Interviewer: The target is a helix-turn-helix transcriptional regulator from Eubacteriales: MGLMQKEVADLIGISRGHYIDFEVGYVDYYPKEIVDKLPAVYKIPVDDLLDDYNRFLYKGQGKMIREYRESLGLQKKPFARLIGVDPNLLRAWEADQKRMNINSWEKYFKNLIKA

The starting antibody Fv is: VH: EVQLVESGGGLVQPGGSLRLSCAASGFILEDFYMNWVRQAPGKGLEWVGEIKHKVNSYTTHYAESVKGRFTISRDDSKNSLYLQMNSLKTEDTAVYYCARLPRLSIPFVENIENEQPWGQGTTVTVSS VL: DIVMTQTPLSLSVTPGQPASISCKSSQSLVNSFGISLLNWVLQKPGQSPQRLIYEVSNRDSGVPDRFSGSGSGTDFTLKISRVEAEDVGVYYCMQLYDGFTFGQGTKLEIK

All structures and outcomes here are computed rather than measured.

With each chain numbered sequentially and target residues unprefixed, the first change is heavy-chain H:His53 to Asn, in CDR-H2. The histidine lies against Leu74 and Gln75 and hydrogen-bonds to their backbone. What does this do to affinity?

Designer: It lowers predicted affinity. No reliable pose emerges, but asparagine may be too short to replace the ring against this target loop.

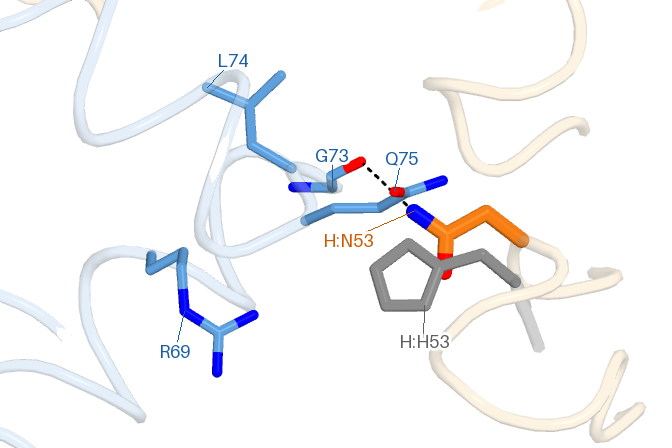
H:His53 to Asn beside Arg69, Gly73, Leu74 and Gln75, with the old side chain gray, the new one orange and target residues blue. The close-ups each come from a single predicted structure, whose polar contacts are dashed; the text goes by what most predictions agree on, which may be fewer bonds.

Interviewer: Does H:His53 to Gln, at those same contacts, weaken the interaction?

Designer: Yes, it is predicted to, so the starting design remains the parent. The pose is again uncertain. Extra length is no remedy, suggesting that the ring's shape and bonding geometry matter.

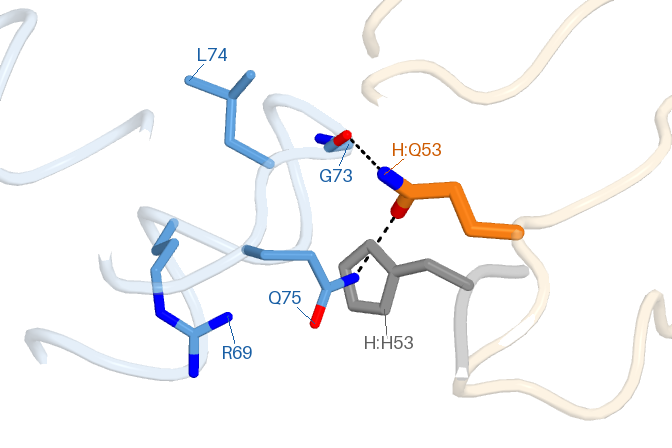
H:His53 to Gln, with Arg69, Gly73, Leu74 and Gln75.

Interviewer: In CDR-H3, H:Leu104 rests on Tyr68 and Ser71, with a backbone-to-backbone hydrogen bond to Ser71. Does H:Leu104 to Met gain affinity?

Designer: Yes, predicted affinity improves, and this mutant becomes the parent. Methionine keeps those contacts, while H:His53 loses its bond to Gln75. The contacts don't explain the gain, though a flexible side chain may fit the helix better.

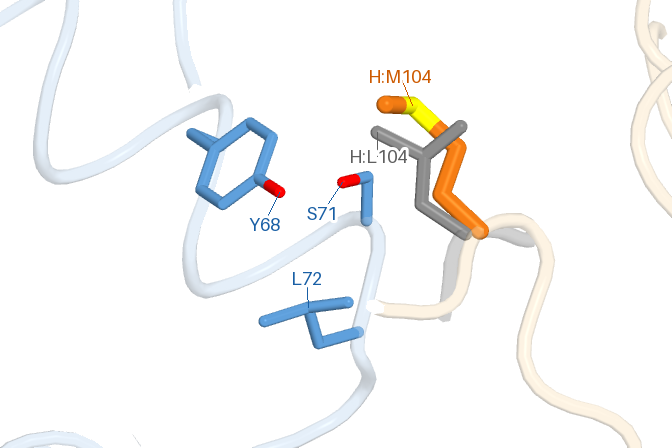
H:Leu104 to Met, with Tyr68, Ser71 and Leu72.

Interviewer: Its neighbour H:Ser105 only grazes Leu72. Does H:Ser105 to Val make the binder stick better?

Designer: No, computed binding is far worse, with no dependable pose. Losing so slight a contact hardly explains that; perhaps branched valine distorts CDR-H3.

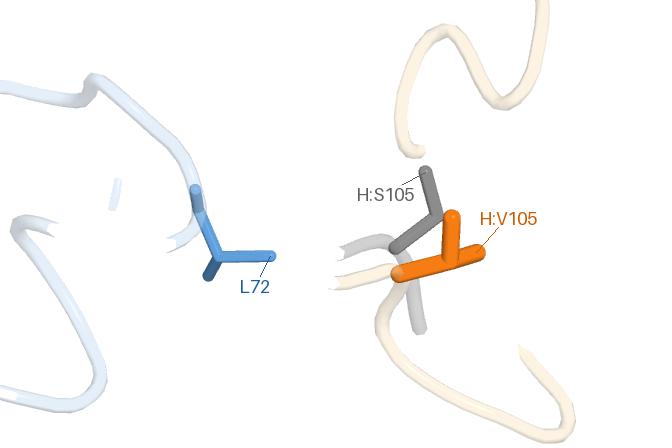
H:Ser105 to Val, with Leu72.

Interviewer: Further along that loop, H:Asn114 just brushes Leu82. Is H:Asn114 to Tyr worth synthesizing for tighter binding?

Designer: No, it is expected to bind much worse. Its contacts are uncertain, but there may be no room for a large ring.

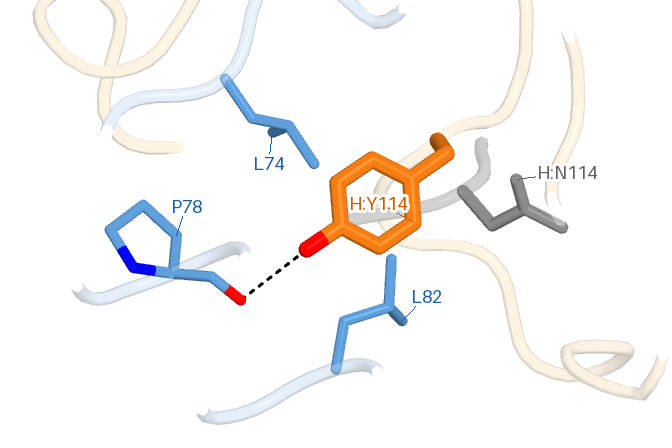
H:Asn114 to Tyr, with Leu74, Pro78 and Leu82.

Interviewer: Would H:Asn114 to Phe, at the same spot near Leu82, help or hurt?

Designer: It hurts badly in the prediction, again without a trustworthy pose. That points to aromatic bulk, or the loss of asparagine, more than to tyrosine's hydroxyl.

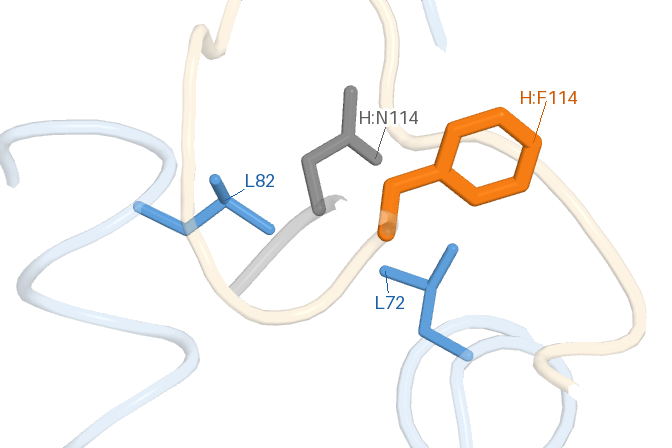
H:Asn114 to Phe overlaid on the parent's pose, with Leu72 and Leu82.

Interviewer: In the parent carrying H:Met104, H:His53 bonds to the Leu74 backbone and leans on Gln75. What does H:His53 to Asn do to affinity here?

Designer: It lowers predicted affinity sharply, and the binder cannot be placed with confidence. The histidine seems important in both backgrounds.

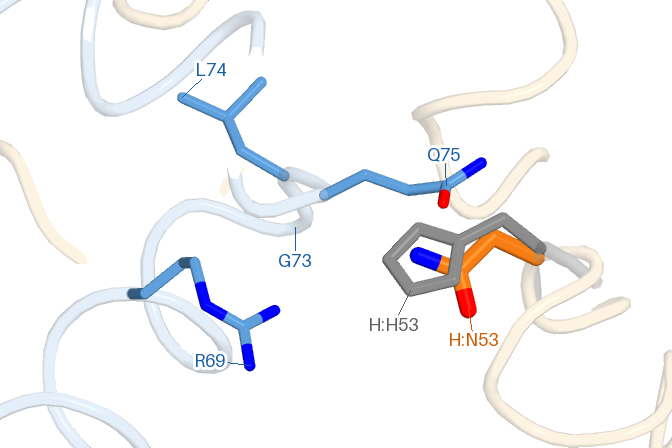
H:His53 to Asn overlaid on the parent's pose, with Arg69, Gly73, Leu74 and Gln75.

Interviewer: H:Pro102, in CDR-H3, sits against Leu72. Does H:Pro102 to Leu weaken the interaction?

Designer: Yes, the modelled interaction is far weaker, and its geometry unclear. Leucine is also nonpolar, so proline's restraint on the backbone is probably what counts.

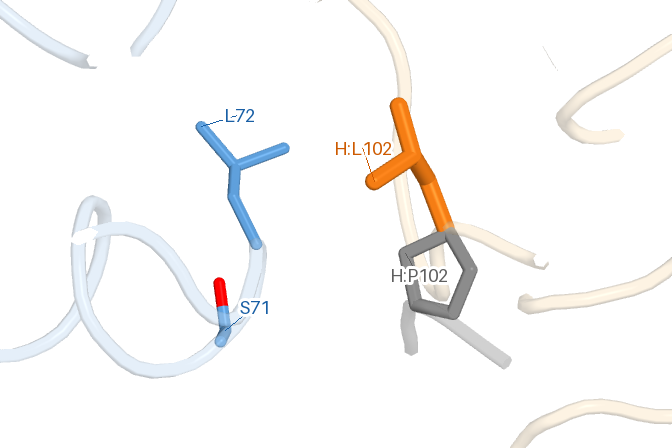
H:Pro102 to Leu, with Ser71 and Leu72.

Interviewer: In the light chain's CDR-L1, L:Ser32 makes only glancing contact with Glu67 in this parent. Is L:Ser32 to Arg a gain-of-affinity change?

Designer: No, predicted affinity falls steeply. Arginine could in principle pair with glutamate, but no reliable pose supports that. It may crowd the site or be repelled by nearby Lys63.

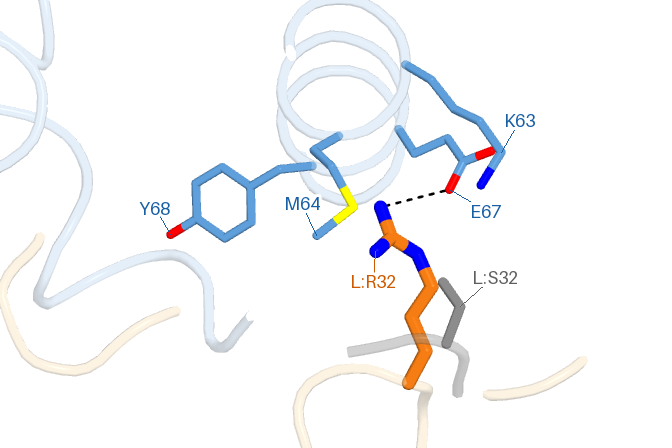
L:Ser32 to Arg, with Lys63, Met64, Glu67 and Tyr68.

Interviewer: H:Val55, in CDR-H2, rests against Gln75. Does H:Val55 to Asp make the binder stick better?

Designer: Yes, computed binding improves, and the change joins H:Met104 in the parent. Aspartate still touches Gln75, adds a backbone hydrogen bond to it, and forms salt bridges with Arg69 and Lys76. H:His53 also regains its bond to the Gln75 backbone. A negative charge likely suits this basic patch.

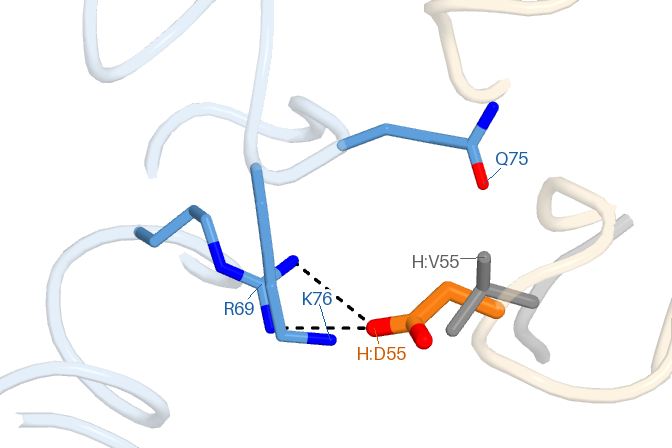
H:Val55 to Asp, with Arg69, Gln75 and Lys76.

Interviewer: In CDR-H3, H:Ile106 nestles among Leu72, Leu82 and Leu112. Is H:Ile106 to Met worth making for tighter binding?

Designer: Probably not; predicted binding looks unchanged, so isoleucine stays. Methionine keeps those contacts and also reaches Tyr68 and Ile83. The cost of ordering a more flexible chain may offset that extra packing.

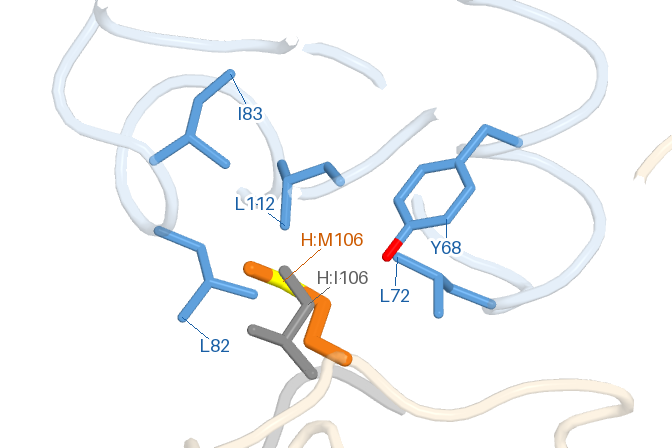
H:Ile106 to Met, with Tyr68, Leu72, Leu82, Ile83 and Leu112.

Interviewer: H:Phe32, in CDR-H1, contacts Leu74. Would H:Phe32 to Met help or hurt?

Designer: Neither, really, by the prediction, so the parent stands. Methionine also covers Leu74, and H:Arg100 gains a hydrogen bond to the Leu72 backbone. Either hydrophobic side chain appears adequate.

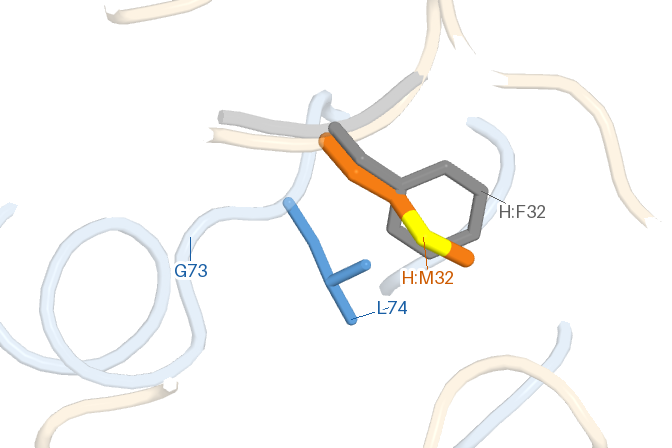
H:Phe32 to Met, with Gly73 and Leu74.

Interviewer: H:Glu113, in CDR-H3, lies on Leu74 and Leu82 and forms a salt bridge with Arg81. What does H:Glu113 to Val do to affinity?

Designer: It raises predicted affinity, making this mutant the parent. Valine meets Leu72 as well as Leu74 and Leu82. The Arg81 bridge goes, as does the one between H:Asp55 and Arg69. A nonpolar group among these leucines apparently outweighs those losses, perhaps because burying a carboxylate is costly.

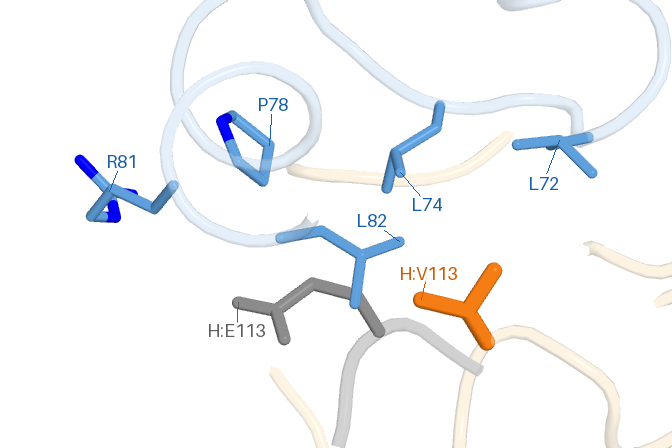
H:Glu113 to Val, with Leu72, Leu74, Pro78, Arg81 and Leu82.

Interviewer: H:Lys54, in CDR-H2, scarcely reaches Gln75. Does H:Lys54 to Gly weaken the interaction?

Designer: No, the modelled interaction is essentially unaffected, and lysine stays. Glycine's contact with Gln75 is just as marginal, suggesting that the side chain contributes little.

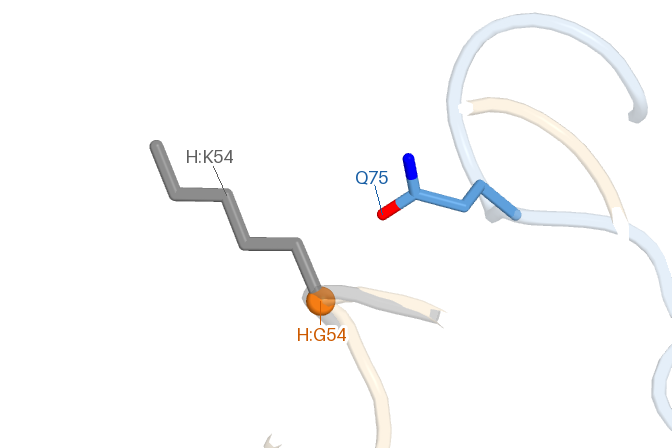
H:Lys54 to Gly, with Gln75.

Interviewer: From that same faint contact, does H:Lys54 to Ser gain affinity?

Designer: No, predicted affinity is about the same, so the parent is kept. Serine hydrogen-bonds to Gln75, and H:Asp55 recovers its bridge to Arg69. These polar contacts may do little more than replace interactions with water.

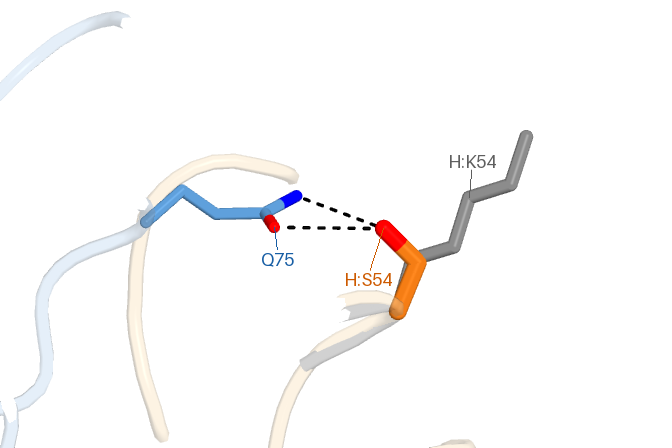
H:Lys54 to Ser, with Gln75.

Interviewer: Which design is best overall?

Designer: The one combining H:Leu104 to Met, H:Val55 to Asp and H:Glu113 to Val. It is predicted to bind far better than the start, with moderate confidence in its interface. Its sequence is: VH: EVQLVESGGGLVQPGGSLRLSCAASGFILEDFYMNWVRQAPGKGLEWVGEIKHKDNSYTTHYAESVKGRFTISRDDSKNSLYLQMNSLKTEDTAVYYCARLPRMSIPFVENIVNEQPWGQGTTVTVSS VL: DIVMTQTPLSLSVTPGQPASISCKSSQSLVNSFGISLLNWVLQKPGQSPQRLIYEVSNRDSGVPDRFSGSGSGTDFTLKISRVEAEDVGVYYCMQLYDGFTFGQGTKLEIK

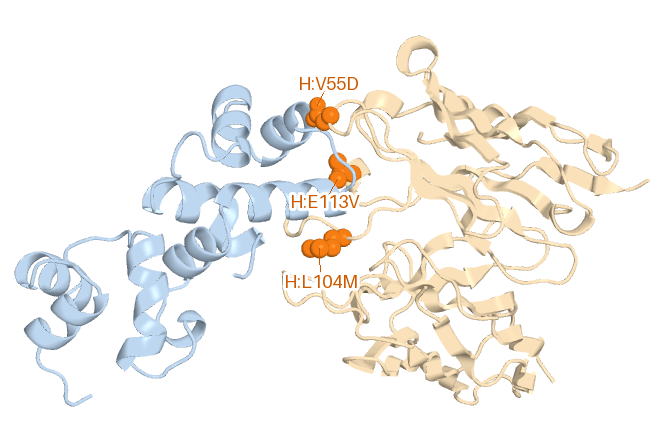
The whole final complex, with the target pale blue, the binder pale orange and side chains that differ from the start as orange spheres.

Interviewer: What does this target want from a binder?

Designer: The predictions favor hydrogen bonds along its Gly73 to Gln75 loop, from the backbones of H:Glu30, H:Asp31 and H:Tyr33 and from the H:His53 ring. Nearby, they favor acidic H:Asp55 facing Lys76, while H:Asn56 bonds to Glu70.

Elsewhere they favor nonpolar side chains: H:Met104 on Tyr68, H:Val113 among Leu72, Leu74 and Leu82, isoleucine or methionine at H:106, and phenylalanine or methionine at H:32. The backbones of H:Arg103 and H:Met104 hold Ser71, and L:Phe33 covers Met64 and Tyr68.

They argue against amides at H:53, leucine at H:102, valine at H:105, aromatics at H:114 and arginine at L:32. A residue with little target contact is not necessarily free to change, and added contacts alone need not improve predicted binding.